User: The target is a bacterial DUF2442 domain-containing protein, and the binder is a nanobody.

Target: MSAYWTVKNVEPLKEYRILLTFEKGIKKIFDMKPYLKYPMYKTLENTAVFNMVHTNGETVVWNDEIDIAPETLYEKGITYND

Starting nanobody: QLQLVESGGGLVQPGGSLRLSCAASGFLLDLLAMAWVRQPHGKGLEYIATIRLLRRAIYYSDSVKGRFTISRDNAKNTLYLQMNSLKPEDTAMYYCARLFFGQQYFIPYKGQGTQVTVSS

Structure prediction before any mutation:
């Protein structure tokens, strides 16, 4: 079994947010907006690029070059219950 | 622009200690998995320590376990490697690096390195 912070599913949301489903089924929303000012993430301002987010079986990835540590998504994400 | 700058290397006697630093700019260290890798002259890269945001996600190779400690200061956006009980076989160029998740072993973002030489 993978670590509990493994991202099993990701869905892009409005306003540069992502909905994450982790290994144990916990869901969280993570806000990318504060990070778009950094060069590594700047291209995500283009919503066509942002909306192409997918999981690689461990974390979220945009293209083959942009990712975030799944532990960061887990720690800083806001728990989503519905 | 992304940049990693290693420092703190030098010449040290066997049994000595050094603390390496890696200053990062253009990205936040706490968003990425980070590593220290080393390359002895004429040999391949060895992944010696990795760190993620959560402390229990720290790995050390058997060659350095118990002697080296990886850490980071997110406020200073700086990664550290404390090296104790140094041995001649620890002589190498040391790099900090960002890791891609999955299984990719290429490190697209690493600094120019800092030399550590352990010799009498």
């Amino acid at each position: 079994m993978s670590a509990y912070w493994t991202v099993k599913n990701v869905e892009p949301l409005k306003e540069y947010r992502i909905l994450l489903t982790f290994e144990k089924g916990i869901k969280k929303i993570f806000d990318m907006k504060p990070y778009l000012k950094y060069p590594m993430y700047k291209t995500l301002e283009n919503t066509a690029v942002f909306n192409m987010v997918h999981t690689n079986g461990e974390t979220v990835v945009w293209n083959d070059e942009i990712d975030i540590a799944p532990e960061t998504l887990y720690e800083k994400g806001i728990t989503y219950n519905d | 622009q992304l940049q990693l700058v290693e420092s703190g290397g030098g010449l040290v006697q066997p049994g000595g200690s050094l603390r390496l630093s890696c200053a990062a700019s253009g990205f936040l260290l706490d968003l990425l998995a980070m590593a220290w890798v080393r390359q002895p002259h004429g040999k391949g890269l060895e992944y010696i320590a990795t760190i993620r945001l959560l402390r229990r996600a720290i790995y050390y190779s058997d060659s350095v376990k118990g002697r080296f400690t990886i850490s980071r200061d997110n406020a200073k956006n700086t990664l550290y490697l404390q090296m104790n009980s140094l041995k001649p076989e620890d002589t190498a160029m040391y790099y900090c690096a960002r890791l891609f998740f999955g299984q990719q072993y290429f490190i697209p973002y690493k600094g120019q390195g800092t030399q550590v030489t352990v010799s009498s």

Where is the site?

Reply: It spans mainly helices and loops, including target residues Tyr35, Tyr38 to Tyr41 and much of Asn56 to Lys76. Numbering is sequential along each chain, rather than by an antibody scheme. Every structure and binding outcome here comes from computation, not experiment. Each mutant is compared with the template, the best design so far.

User: Predict the consequence of p.Asp30Glu with p.Phe101Tyr for target engagement.

Reply: Probably no change. Neither the starting nanobody nor this mutant can be placed reliably on the target, so the template stays.

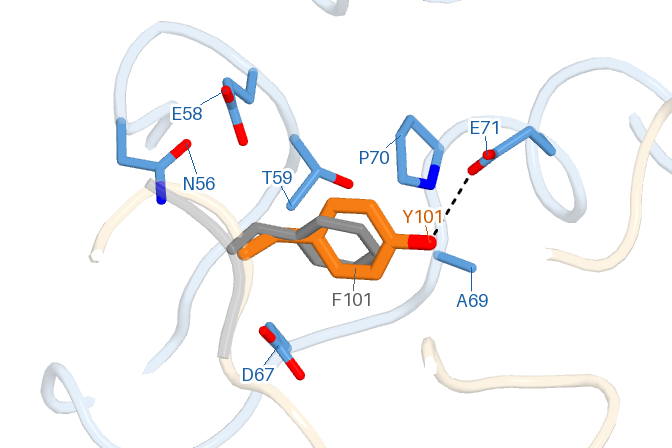
Binder p.Phe101Tyr near target Glu58 and Asp67, with the old side chain gray, the new one orange and target residues blue. These views use one predicted model apiece and draw its polar contacts as dashes; the text follows the consensus of the predictions, so the two can differ.

User: Does p.Leu54Asn with p.Phe101Ser weaken or strengthen the grip?

Reply: Neither, the predicted grip is essentially unchanged. These smaller, polar side chains still yield no dependable binding position, and neither is kept.

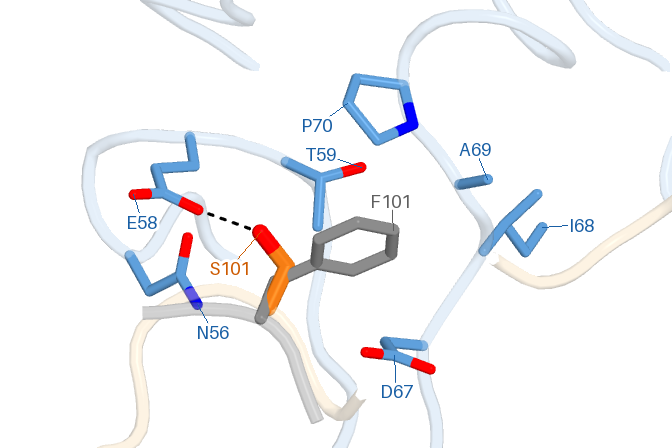
Binder p.Phe101Ser near target Thr59, Asp67 and Pro70.

User: Does binding get worse or better with p.Leu31Phe?

Reply: Better, most likely. The nanobody now adopts a definite position. Its Phe31 nestles among target Phe30, Tyr35, Tyr41, Ile68, Thr72 and Lys76, and shares a backbone hydrogen bond with target Ala69. A broad ring plausibly fills this aromatic pocket better than leucine. This mutant becomes the template.

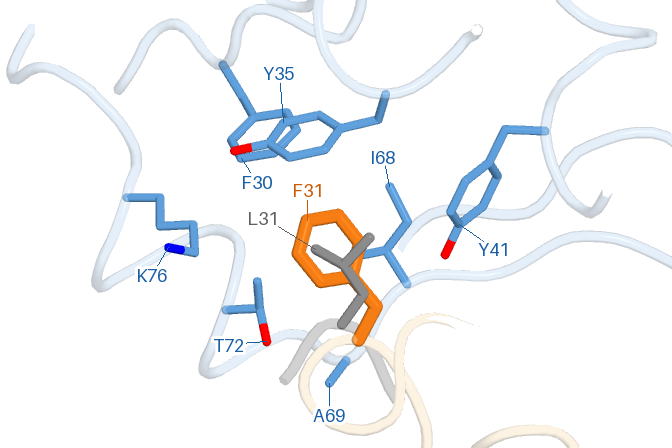
Binder p.Leu31Phe among target Phe30, Tyr35, Tyr41 and Ile68.

User: What's the likely effect of p.Gly26Ala?

Reply: Likely a loss in binding. Binder Gly26 only grazes target Tyr38, Pro39 and Met40, yet with alanine the placement becomes uncertain. Those faint contacts don't explain why. Glycine stays.

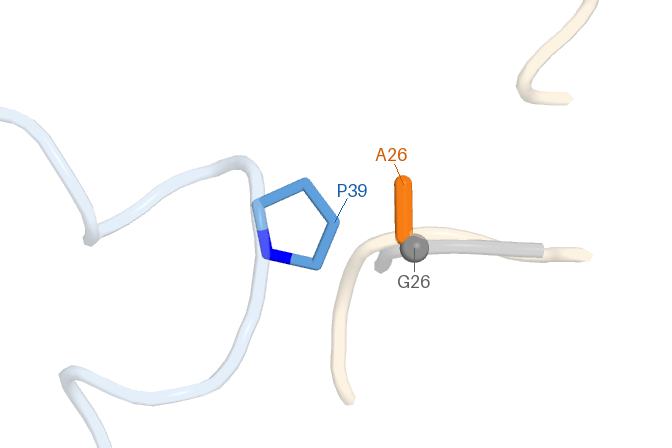
Binder p.Gly26Ala beside target Pro39.

User: Predict how p.Gly26Leu affects engagement.

Reply: Probably weaker engagement. The larger aliphatic side chain also leaves the complex poorly defined, so there are no new contacts to interpret. The template is unchanged.

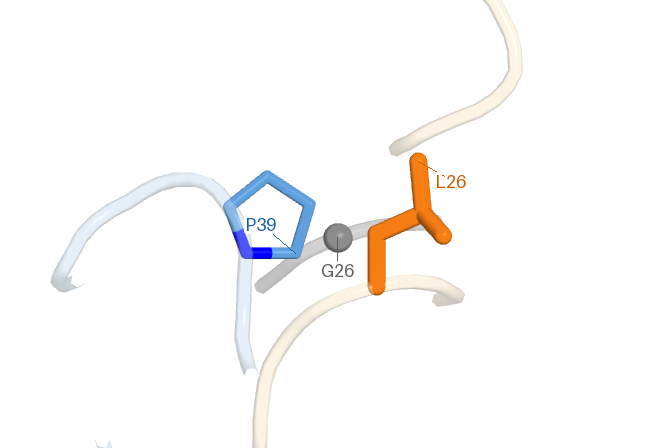
Binder p.Gly26Leu beside target Pro39.

User: Does p.Phe31Arg weaken or strengthen the grip?

Reply: It is predicted to weaken it greatly. The ring's pocket contacts give way to no reliable placement at all. A flexible, charged side chain presumably suits that largely hydrophobic pocket poorly. Binder Phe31 stays.

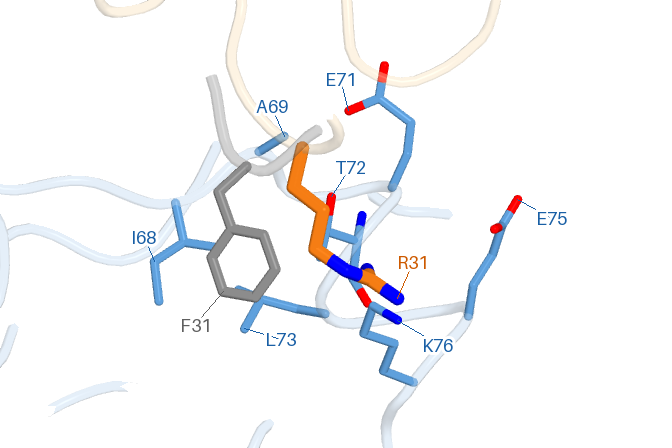
Binder p.Phe31Arg, overlaid on the template's pose, near target Ile68, Thr72 and Lys76.

User: Is binding worse or better with p.Phe27Thr and p.Leu32Val?

Reply: Most likely neither. Both positions still touch target Met40, and binder Thr27 hydrogen-bonds to target Tyr41. Target Met40 also gains a backbone hydrogen bond with binder Gly26 and contact with binder Arg98. However, binder Leu2 leaves target Pro39 and Met40, and binder Phe101 leaves target Glu58. The changes may cancel, and neither substitution is kept.

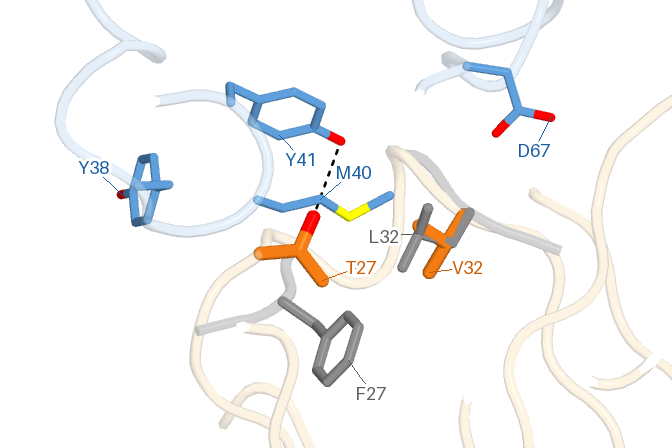
Binder p.Leu32Val and p.Phe27Thr around target Met40 and Tyr41.

User: What's the likely effect of p.Leu28Pro?

Reply: Likely a gain in binding. Leucine lies against target Tyr35 and Tyr38, whereas proline keeps only Tyr38, and binder Phe101 loses its packing against target Asp67. But binder Gly26 gains a backbone hydrogen bond with target Met40, so proline may hold the loop in a favorable shape. It joins the template.

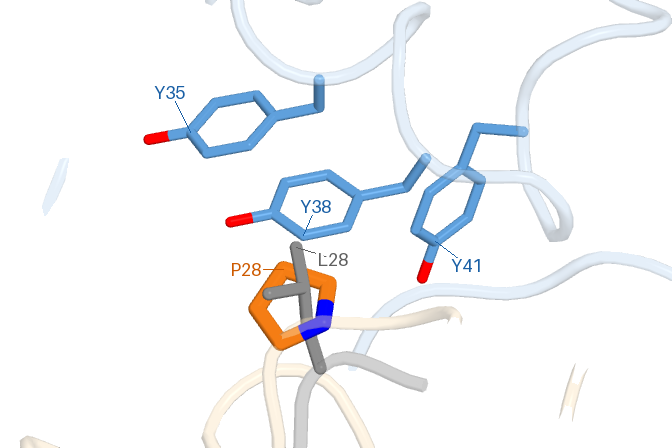
Binder p.Leu28Pro near target Tyr35, Tyr38 and Tyr41.

User: Predict the consequence of p.Leu32Phe with p.Leu54Asp.

Reply: Probably weaker engagement. Binder position 32 still meets target Met40, but position 54 trades packing against target Glu75 for a glancing contact with target Trp5. Binder Pro28 reaches target Tyr41, while binder Arg98 exchanges its salt bridge to target Asp67 for contact with target Met40. That lost bridge, or aspartate near an acidic helix, could be costly, though neither substitution is isolated. Both are dropped.

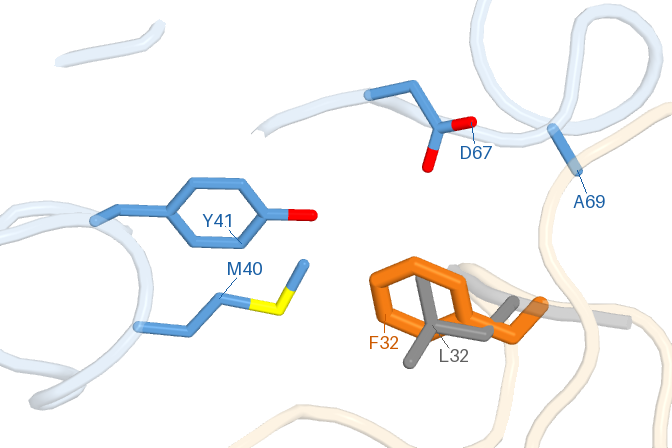
Binder p.Leu32Phe near target Met40, Tyr41 and Asp67.

User: Does p.Asp30Glu alone weaken or strengthen the grip?

Reply: Weakens it, by prediction. The binder's backbone still hydrogen-bonds to target Thr72, but the salt bridge to target Lys76 disappears. Glutamate's extra carbon may misplace the charge, so aspartate stays.

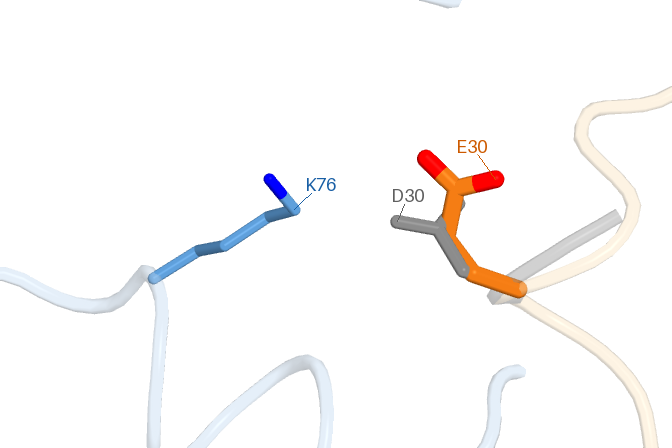
Binder p.Asp30Glu beside target Lys76.

User: Does binding get worse or better with p.Phe31Leu and p.Gly102Asn?

Reply: Far worse, most likely. In the template, binder Phe31 fills its pocket and the backbone of binder Gly102 bonds to target Glu58; the mutant has no trustworthy placement. Losing the ring fits the earlier results at position 31, although asparagine may contribute. Neither is kept.

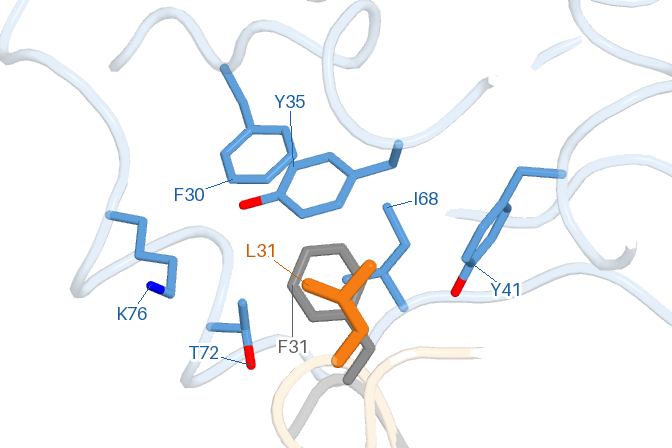
Binder p.Phe31Leu among target Phe30, Tyr35, Tyr41 and Ile68.

User: What's the likely effect of p.Gly26Trp with p.Gln103Arg?

Reply: Likely a gain in binding. Binder Trp26 keeps the backbone bond with target Met40 and adds packing against target Pro39. Where glutamine has no lasting contact, binder Arg103 touches target Asp64 and hydrogen-bonds to its backbone. Target Asp67 gains a bond from binder Gly102's backbone but loses its bridge to binder Arg98, which replaces binder Leu2 against target Met40. Either substitution could be responsible, and both enter the template.

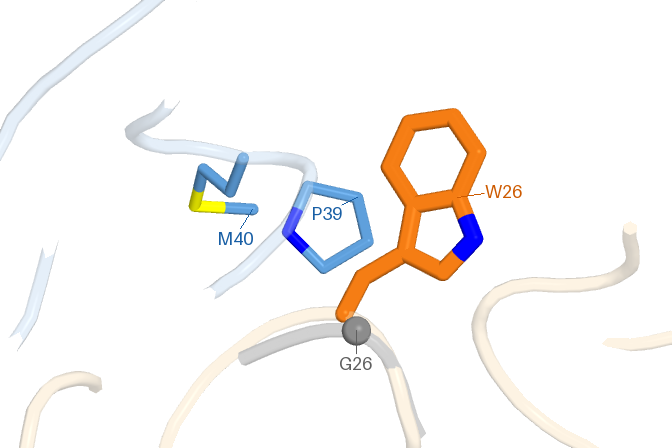
Binder p.Gly26Trp beside target Pro39 and Met40.

User: Predict what p.Trp26Ile does to engagement.

Reply: Probably much weaker engagement. Isoleucine retains the contacts with target Pro39 and Met40. Binder Gly102 loses its bond to target Asp67, but binder Arg52 and Arg98 gain salt bridges, so the contacts don't explain so large a drop. A flat ring may cover the target's proline better than an aliphatic group. Tryptophan stays.

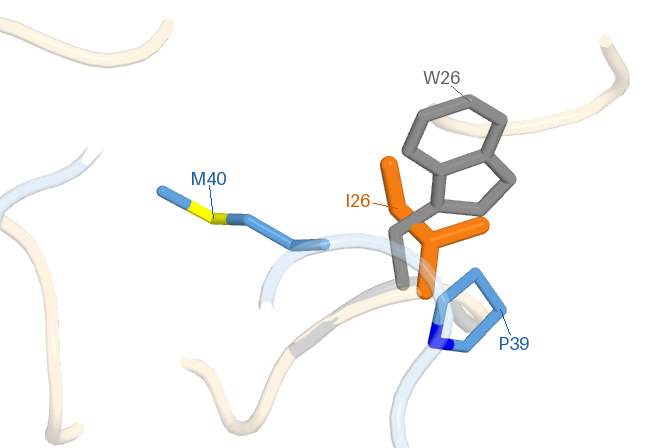
Binder p.Trp26Ile beside target Pro39 and Met40.

User: Does p.Leu54Asn alone weaken or strengthen the grip?

Reply: Neither, the expected grip is about the same. A light touch on target Glu75 becomes one on target Trp5, suggesting a peripheral position. Binder Gly102 loses its bond to target Asp67 without evident cost. The template keeps leucine.

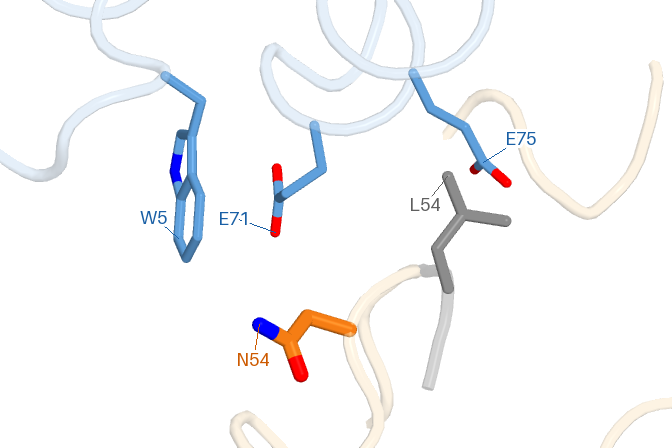
Binder p.Leu54Asn near target Trp5, Glu71 and Glu75.

User: Is binding worse or better with p.Leu32His and p.Phe101His?

Reply: Better, most likely. Binder His32 stays against target Met40 and adds hydrogen bonds to target Tyr41 and Asp67. Binder His101 preserves packing with target Ala69 and Pro70 and a backbone bond to target Asp67, while exchanging target Thr59 for Glu58. It adds a backbone bond to target Asn56 and a side-chain bond to target Asp67. Binder residues 26 to 28 also gain packing, although binder Gly102 loses its bond to target Asp67. Polar rings seem to suit this partly hydrophobic, partly acidic surface. The pair shares the credit and joins the template.

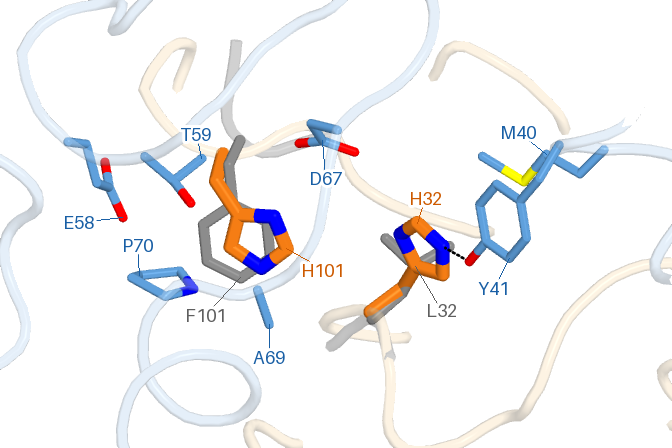
Binder p.Phe101His and p.Leu32His around target Met40, Tyr41, Glu58 and Asp67.

User: What's the likely effect of p.Leu29Phe with p.Gly102Ala?

Reply: Likely a large loss in binding. Binder position 29 makes no persistent contact either way. Binder Ala102 rests against target Asp67, and its backbone bond moves there from target Glu58. Despite new contacts from binder Phe100 and Arg103, binder His32 loses its bond to target Asp67, and binder Trp26 and Phe27 lose packing against target Met40 and Tyr41, respectively. Either substitution might distort the loops, and both are dropped.

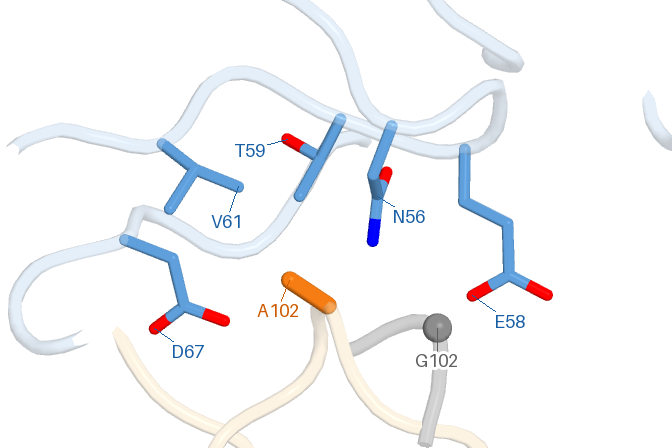
Binder p.Gly102Ala near target Glu58, Val61 and Asp67.

User: Which design is best overall?

Reply: The template carrying p.Gly26Trp, p.Leu28Pro, p.Leu31Phe, p.Leu32His, p.Phe101His and p.Gln103Arg. It has a confidently modelled interface and is predicted to bind far better than the start.

Final nanobody: QLQLVESGGGLVQPGGSLRLSCAASWFPLDFHAMAWVRQPHGKGLEYIATIRLLRRAIYYSDSVKGRFTISRDNAKNTLYLQMNSLKPEDTAMYYCARLFHGRQYFIPYKGQGTQVTVSS

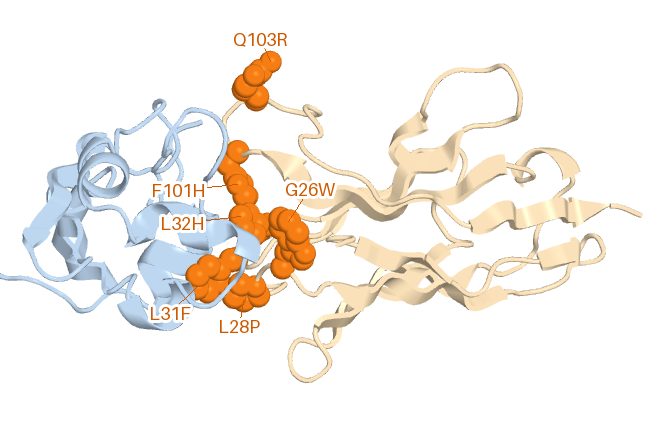
The final complex, with the target pale blue, the binder pale orange and side chains that differ from the start as orange spheres.

User: What does this target want from a binder?

Reply: The predictions favor phenylalanine at binder position 31, in the pocket lined by target Phe30, Tyr35, Tyr41 and Ile68. Nearby, they favor a large aromatic at binder position 26 against target Pro39, and proline at 28 against target Tyr38. Aspartate is preferred to glutamate at binder position 30, although its salt bridge is absent from the final model.

Around target Asp67, they favor rings that also hydrogen-bond, namely binder His32 and His101 as a pair. Binder Arg52 bridges target Glu58 and Glu71, and binder Phe100 covers target Val61 and the adjoining loop, but neither is varied. Binder Arg103 has no steady final contact, so its value is uncertain.

The predictions disfavor leucine or arginine at binder position 31 and alanine, leucine or isoleucine at 26. They also suggest caution with phenylalanine at 29 or 32, aspartate at 54 and replacing binder Gly102, though that evidence comes only from paired substitutions.